The binder covers a surface of bacterial flavoredoxin that runs from a loop near the N-terminus, across strands and loops bearing aromatic side chains, to a helical patch of hydrophobic residues bordered by charges. The binder is a 63-residue minibinder that meets this surface mainly through its second helix and the loop leading into it.

Target sequence: MANQNKVLWKPGTILAPVPVVMVTCSDLNGHDNIITVAWVGTVNSEPPMLSISIRRERYSFDLISNSKKFVVNIPDKTLVKATDICGVISGKNEDKFHLTGLSKGKSSSGGVPIILECPINIECDVHSEIDLGSHVMFIGKITGVQISEKYIDESNKFNIQKAQLLGFAHGSYYQLGKEVGSFGFSVKKR

Starting binder sequence: MAEEMLKELERKQKVAERFIEEAKKEMDENNINDPSYGDSPEMQAALHAYYRLERKLEEKGLI

Predicted structure:
Amino acid sequence: MANQNKVLWKPGTILAPVPVVMVTCSDLNGHDNIITVAWVGTVNSEPPMLSISIRRERYSFDLISNSKKFVVNIPDKTLVKATDICGVISGKNEDKFHLTGLSKGKSSSGGVPIILECPINIECDVHSEIDLGSHVMFIGKITGVQISEKYIDESNKFNIQKAQLLGFAHGSYYQLGKEVGSFGFSVKKR
Amino acid sequence: MAEEMLKELERKQKVAERFIEEAKKEMDENNINDPSYGDSPEMQAALHAYYRLERKLEEKGLI
Repeated sequence: MANQNKVLWKPGTILAPVPVVMVTCSDLNGHDNIITVAWVGTVNSEPPMLSISIRRERYSFDLISNSKKFVVNIPDKTLVKATDICGVISGKNEDKFHLTGLSKGKSSSGGVPIILECPINIECDVHSEIDLGSHVMFIGKITGVQISEKYIDESNKFNIQKAQLLGFAHGSYYQLGKEVGSFGFSVKKR
Repeated sequence: MAEEMLKELERKQKVAERFIEEAKKEMDENNINDPSYGDSPEMQAALHAYYRLERKLEEKGLI
């Protein structure tokens, strides 16, 4: 008999590694929040879109659903503590910018702040909401991208190695490791 | 006075850590990979109390 050397586990949300980001949102009336999201992904290229999945009970769900705007802020390793704080605590009755010491910047469209310390800020308008049960998936149309100048090299390219971006895997934060290949590298092994 | 606030931080840390460990155990048992897991009111109260005091002490330069 063919033994696949596999153990069958119950269905679960085990996908890893995944990106981990801080999503900013606002009631557009001076009340802003941050929530850490690992259930995030690019879902379309033309127009450019991403998804985020948020529990309906979270304060950020109401803010995003009502304002129809959010920003995906991509942290580097220096922000791992702030990223963890923004995940484990609720923003209701708490100013997470003050609590973490993170600085607000302006999105290009205004209203929803960016996190200045993050290397990359992806500004989104809500395109659609998909009720999945425990979570609602927001599809965001990307309307702007801000990138910290310190990660842009002389050739106007983003320096991924300098940015030290984060991943999340099985309950742990990891920094992006060494490059192990590039797009199309396998062609050279003839 | 500063020493008393640092001891209070330590007490709040231990309570918060207990809730974090319980949430981590539940995630492991259910194969959940979510950095924002855990919504019980008791956990939230403990975490907010800890982080608020930690931030206050940081602003005072005591940590």

All structures and binding effects described here are computed, and only experiments could confirm them. Each trial alters the baseline, meaning the best design so far, and is compared with it.

## Trial 1: position 55

Changing binder Arg55 to Met lowers predicted affinity. In the second helix, the arginine hydrogen-bonds to the backbone of target His98 and rests against Leu99. Methionine touches both residues but cannot donate that bond, and binder Glu59 also loses its bond to His98. These polar losses probably outweigh the added packing, and Arg55 stays.

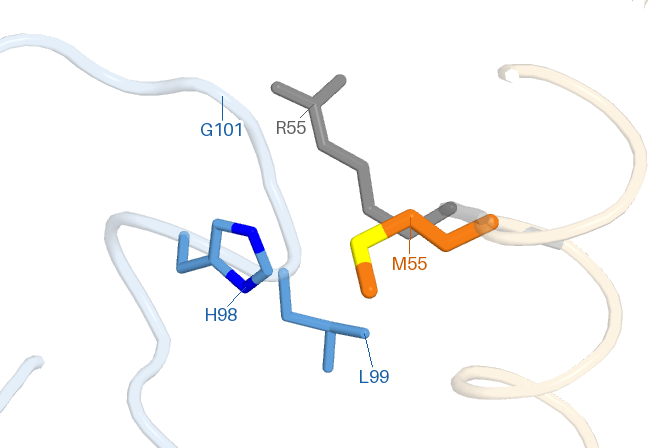
Arg55 to Met beside target His98, Leu99 and Gly101, with the old side chain gray, the new one orange and target residues blue. In every panel, a dashed line is a polar contact in that particular model; the text counts only contacts that most of the models share.

## Trial 2: position 33

With binder Asn33 changed to Trp, predicted affinity is about the same. The loop asparagine hydrogen-bonds to the backbone of target Leu15, His170 and Gly171. Tryptophan gives up those bonds and lies against target Thr13, Ile14, His170 and Gly171, while binder Asp34 gains a bond to target His135. The exchanges appear to balance, and the baseline is unchanged.

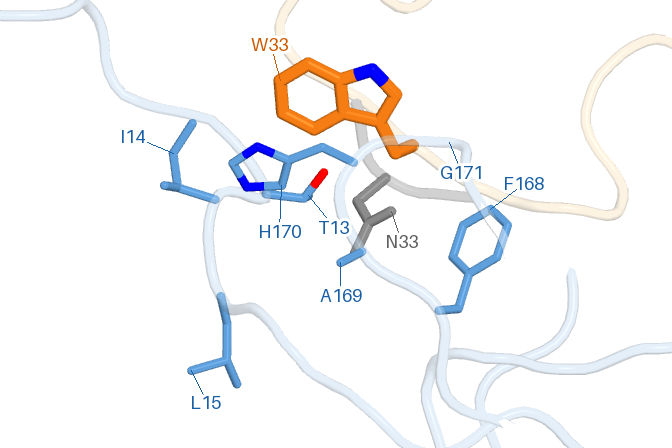
Asn33 to Trp among target Thr13, Ile14, Leu15, His170 and Gly171.

## Trial 3: position 51

The substitution of binder Tyr51 to Ser is far inferior by the score. Tyrosine extends from the second helix onto target Ile85, Val88, Ile89 and Leu99. The serine variant cannot be placed reliably on the target, so its contacts are unknown. A small polar side chain would presumably leave this hydrophobic patch uncovered. Tyr51 is retained.

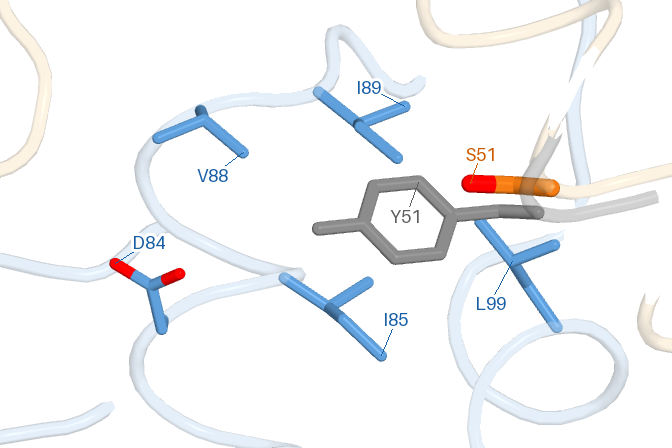
Tyr51 to Ser near target Ile85, Val88, Ile89 and Leu99.

## Trial 4: position 33

Binder Asn33 to His leaves predicted affinity essentially level. Histidine lies against target His170 and keeps the main-chain bond to Trp39, but lacks the other hydrogen bonds of asparagine. Next door, binder Asp34 gains a salt bridge with target Arg55 and a bond to His135, which may compensate. The substitution is not adopted.

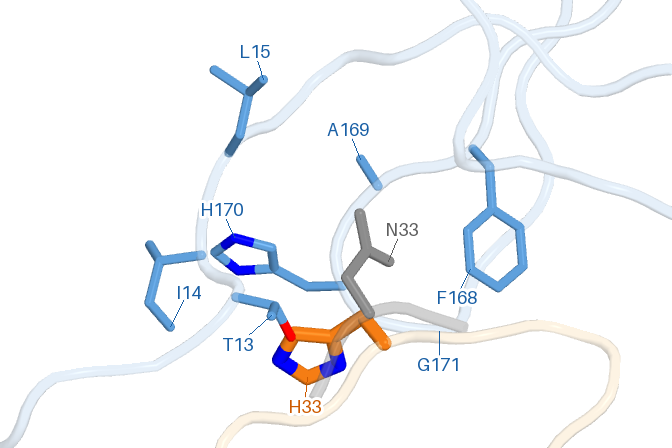
Asn33 to His with target Thr13, Leu15, Phe168, His170 and Gly171.

## Trial 5: position 51

Predicted affinity is lower when binder Tyr51 is changed to Leu. Leucine still meets target Ile85, Ile89 and Leu99, but no longer Val88. Hydrophobic character alone seems insufficient here, perhaps because a branched side chain covers the patch less fully than a broad ring. The baseline keeps its tyrosine.

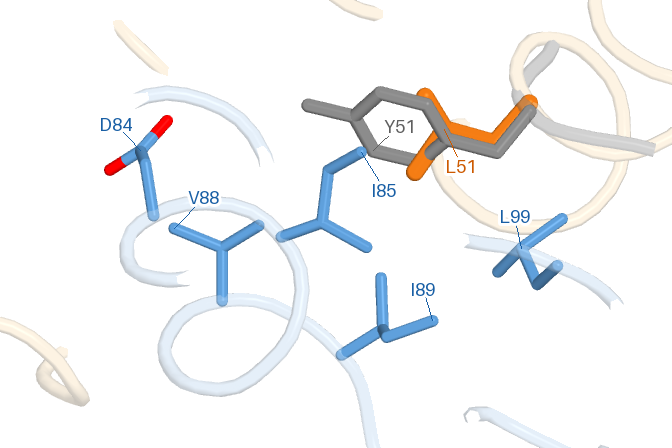
Tyr51 to Leu against target Ile85, Val88, Ile89 and Leu99.

## Trial 6: position 59

Binder Glu59 to Asp makes no clear difference to the score. Near the end of the second helix, glutamate hydrogen-bonds to target His98, which the shorter aspartate only grazes. Binder Arg55 gains packing against that histidine. The lost bond is probably minor or offset by this packing, and Glu59 remains.

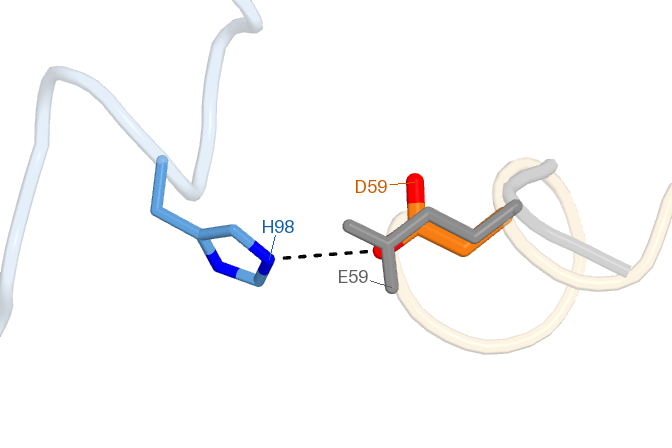
Glu59 to Asp next to target His98.

## Trial 7: position 54

The variant with binder Glu54 changed to Met is inferior by the score. Glutamate forms a salt bridge with target Lys81, whereas the uncharged methionine merely rests against it. The bridge from binder Glu58, one helical turn away, disappears too. Losing both charge pairs is the likely cause, and the substitution is dropped.

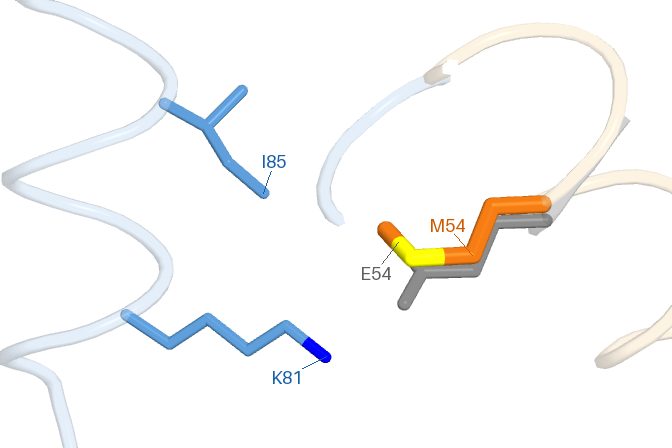
Glu54 to Met beside target Lys81 and Ile85.

## Trial 8: positions 31 and 51

Together, binder Asn31 to Ile and Tyr51 to Phe give about the same predicted affinity as the baseline. In the loop, isoleucine keeps the contacts with target Trp9, Thr13 and Ile14 and adds packing on Lys10 and Gly12. Phenylalanine retains target Ile85, Ile89 and Leu99 but loses Val88.

The tyrosine hydroxyl may be dispensable, although a gain at one position could hide a loss at the other. Neither substitution is carried forward.

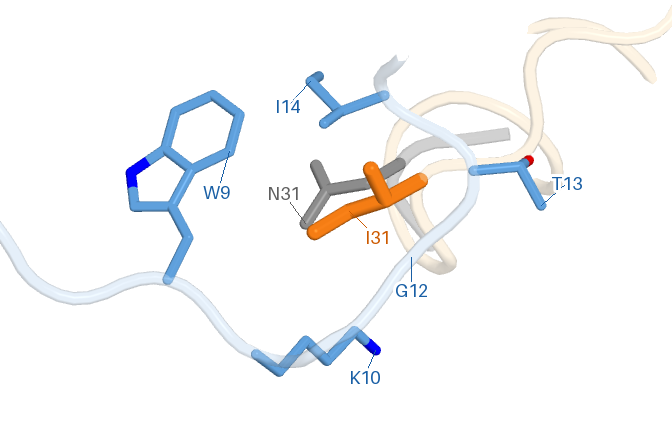
Asn31 to Ile with target Trp9, Lys10, Gly12, Thr13 and Ile14.

## Trial 9: positions 29 and 34

Combining binder Glu29 to Gln with Asp34 to Leu lowers predicted affinity. The backbone of Glu29, in the first helix, bonds to target Lys10, but glutamine makes no stable contact. Leucine lies against target Trp39 as aspartate does. Binder Asn30, Asn31 and Asn33 lose hydrogen bonds to target Lys10, Thr13 and Gly171, respectively. This suggests a less well seated loop, though neither substitution can be singled out. Both are discarded.

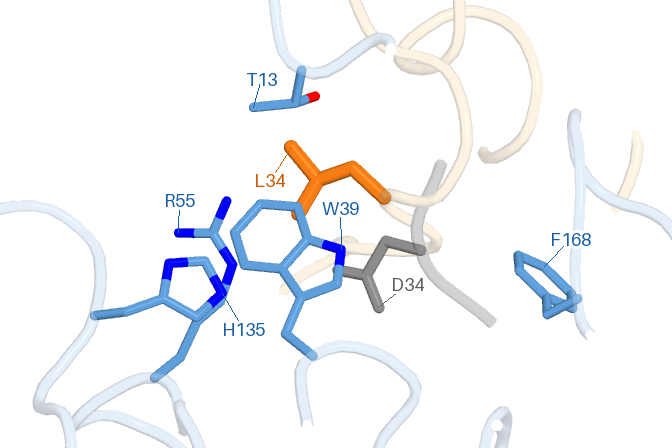
Asp34 to Leu near target Trp39, Arg55, His135 and Phe168.

## Trial 10: position 32

Binder Ile32 to Val scores on a par with the baseline. Both loop residues make only glancing contact with target Thr13, so removing one carbon probably changes little at the interface. Ile32 stays.

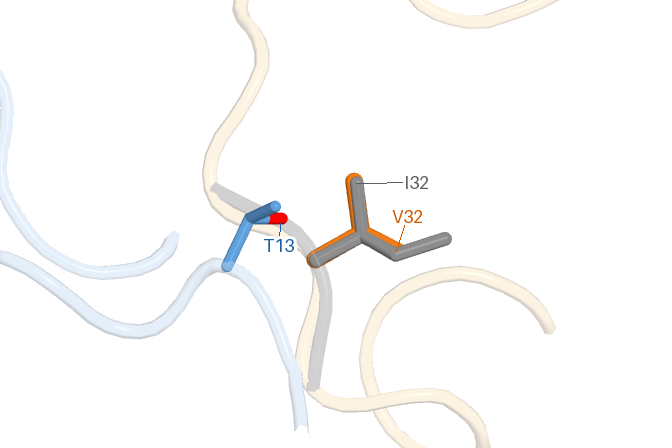
Ile32 to Val beside target Thr13.

## Trial 11: position 34

Predicted affinity is higher with binder Asp34 changed to Glu. Glutamate preserves the packing on target Trp39 and adds a salt bridge with target Arg55 and a hydrogen bond to His135. Aspartate makes these polar contacts in some variants, but not in the baseline. The extra methylene plausibly lets the carboxylate reach them more comfortably. This design becomes the baseline.

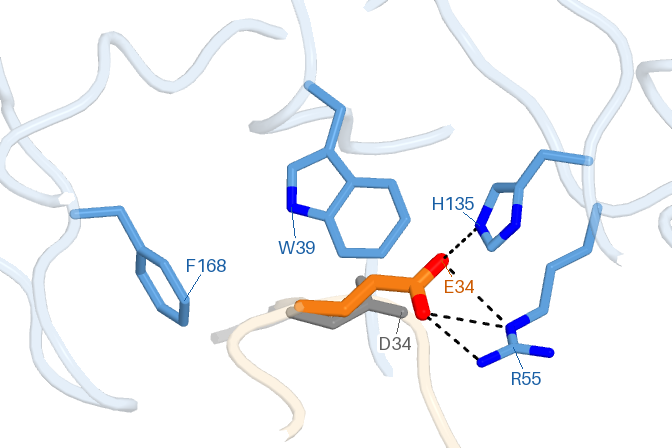
Asp34 to Glu among target Trp39, Arg55, His135 and Phe168.

## Trial 12: positions 36 and 48

The pair of binder Ser36 to Asn and His48 to Lys is superior by the score. In the loop, asparagine keeps serine's contacts with target Arg58 and Gly87 and adds a bond to the backbone of target Thr36. In the second helix, lysine gives up histidine's contacts with target Glu94, but still meets Ile89 and bonds to the backbone of Lys92 as well as Ser90.

Both longer side chains thus reach an additional backbone group, which may explain the gain, but their shares cannot be separated. Both join Glu34 in the baseline.

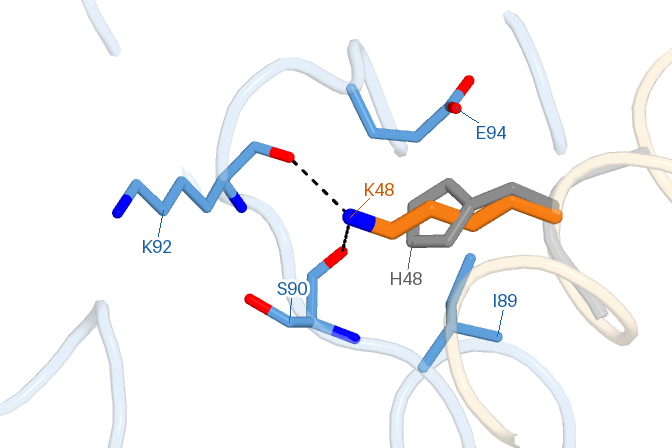
His48 to Lys with target Ile89, Ser90, Lys92 and Glu94.

## Trial 13: positions 34 and 35

When binder Glu34 to Tyr is combined with Pro35 to Ile, predicted affinity is much lower. Tyrosine still touches target Trp39 but forfeits the interactions with target Arg55 and His135. Isoleucine keeps proline's contacts with target Ala38 and Phe168 while trading Thr36 for Gly87. Binder Glu29 and Asn31 also lose bonds to target Lys10, and Asn31 loses one to Thr13.

The missing charge, the loss of proline's backbone constraint, or both could be responsible. The baseline stands.

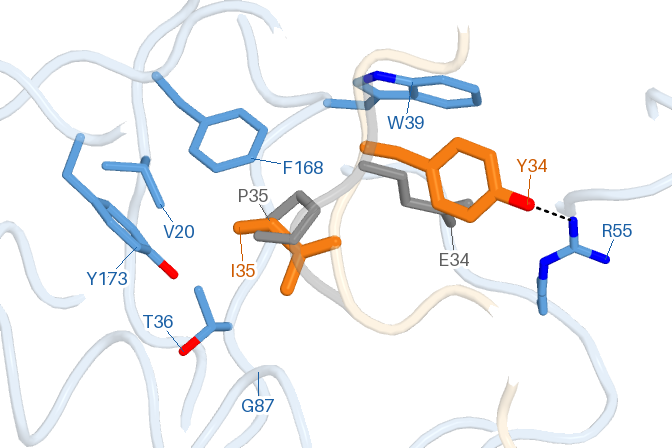
Pro35 to Ile and Glu34 to Tyr near target Thr36, Trp39, Arg55, Gly87 and Phe168.

## Trial 14: position 30

Changing binder Asn30 to Ala has no appreciable effect on predicted affinity. At the end of the first helix, asparagine hydrogen-bonds to target Lys10. Alanine scarcely reaches that lysine, although binder Asn31 now packs against it. The bond appears dispensable, but without a gain the baseline keeps Asn30.

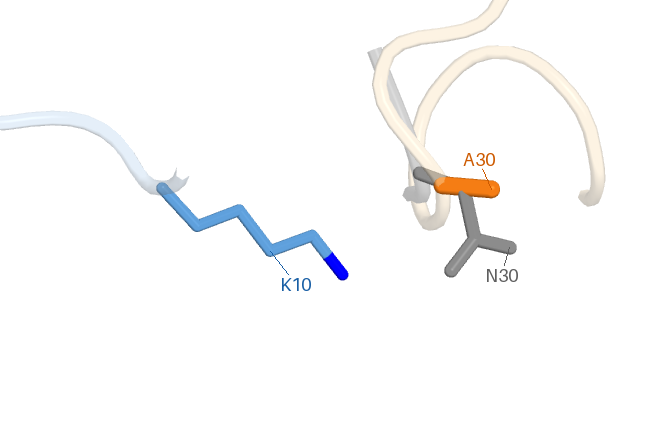
Asn30 to Ala beside target Lys10.

## Trial 15: position 33

Binder Asn33 to Phe gives higher predicted affinity. Phenylalanine surrenders the bonds to the backbone of target Leu15, His170 and Gly171, packs against His170, and keeps main-chain bonds to Thr13 and Trp39. Binder Ile32 now meets target Trp39, and binder Pro35 meets target Val37.

A closer fit of the whole loop is a possible reason. The contacts do not fully explain why this ring helps when tryptophan and histidine do not, and those two were tested on an earlier baseline. Phe33 is carried forward.

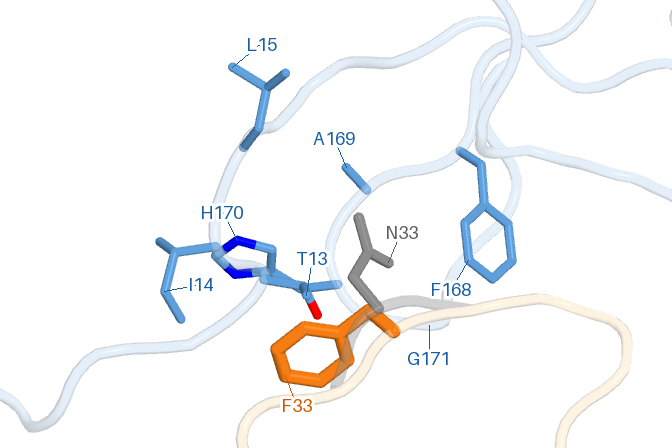
Asn33 to Phe among target Thr13, Leu15, Phe168, His170 and Gly171.

## Trial 16: position 33

By the score, binder Phe33 to Tyr is equivalent to the baseline. The ring still lies against target His170, and the main-chain bonds to Thr13 and Trp39 persist. The added hydroxyl finds no partner on the target and seems simply to be tolerated. Phe33 remains.

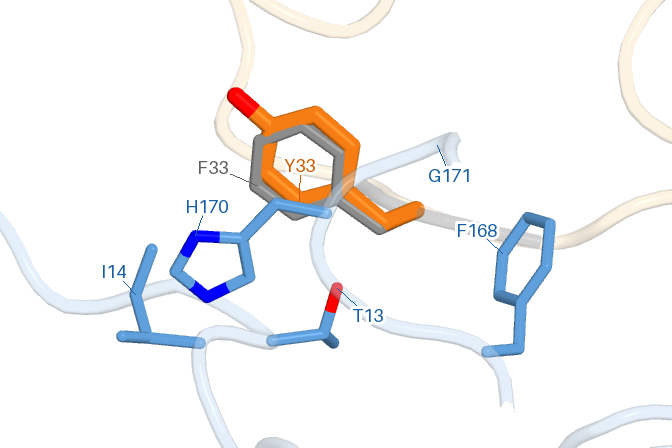
Phe33 to Tyr with target Thr13, Ile14, Phe168, His170 and Gly171.

## Trial 17: position 44

With binder Gln44 changed to His, predicted affinity is lower. From the second helix, glutamine bonds to the backbone of both target Val88 and Ser90 and packs on Ile89. Histidine packs on Ile89 and Ser90 but keeps only the Ser90 bond, probably because its rigid ring cannot span both sites. Binder Asp39 also comes close to the like-charged target Glu57. Gln44 is retained.

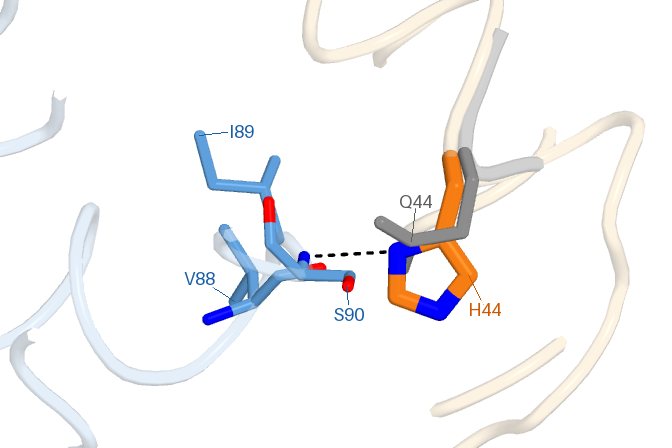
Gln44 to His beside target Val88, Ile89 and Ser90.

## Final design

The best design overall comes from trial 15 and carries Asn33 to Phe, Asp34 to Glu, Ser36 to Asn and His48 to Lys. Its predicted affinity is much higher than that of the starting binder, and its interface is modelled with confidence.

Final binder sequence: MAEEMLKELERKQKVAERFIEEAKKEMDENNIFEPNYGDSPEMQAALKAYYRLERKLEEKGLI

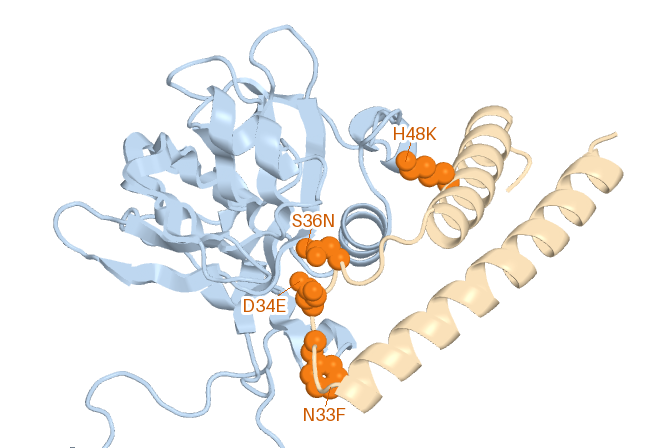
The final complex, with the target pale blue, the binder pale orange and the side chains that differ from the start as orange spheres.

## What the target favors

Along the binder's second helix, the predictions favor a large aromatic residue at position 51 over target Ile85, Val88, Ile89 and Leu99. Around it they favor polar side chains with specific partners: Gln44 for the backbone of target Val88 and Ser90, Glu54 for target Lys81, and binder Arg55 for the backbone of target His98.

In the binder's loop, they favor Phe or Tyr at position 33 against target His170, and Glu at position 34 facing target Arg55 and His135. Asn36 and Lys48, which both bond to the target backbone, are supported as a pair. Binder positions 30, 32 and 59 tolerate the smaller residues tried.

The predictions disfavor serine or leucine at binder position 51, histidine at 44, and methionine in place of the charges at 54 and 55. They also argue against replacing the acid at 34 together with Pro35 or Glu29, combinations that cost the binder hydrogen bonds to target Lys10 and Thr13.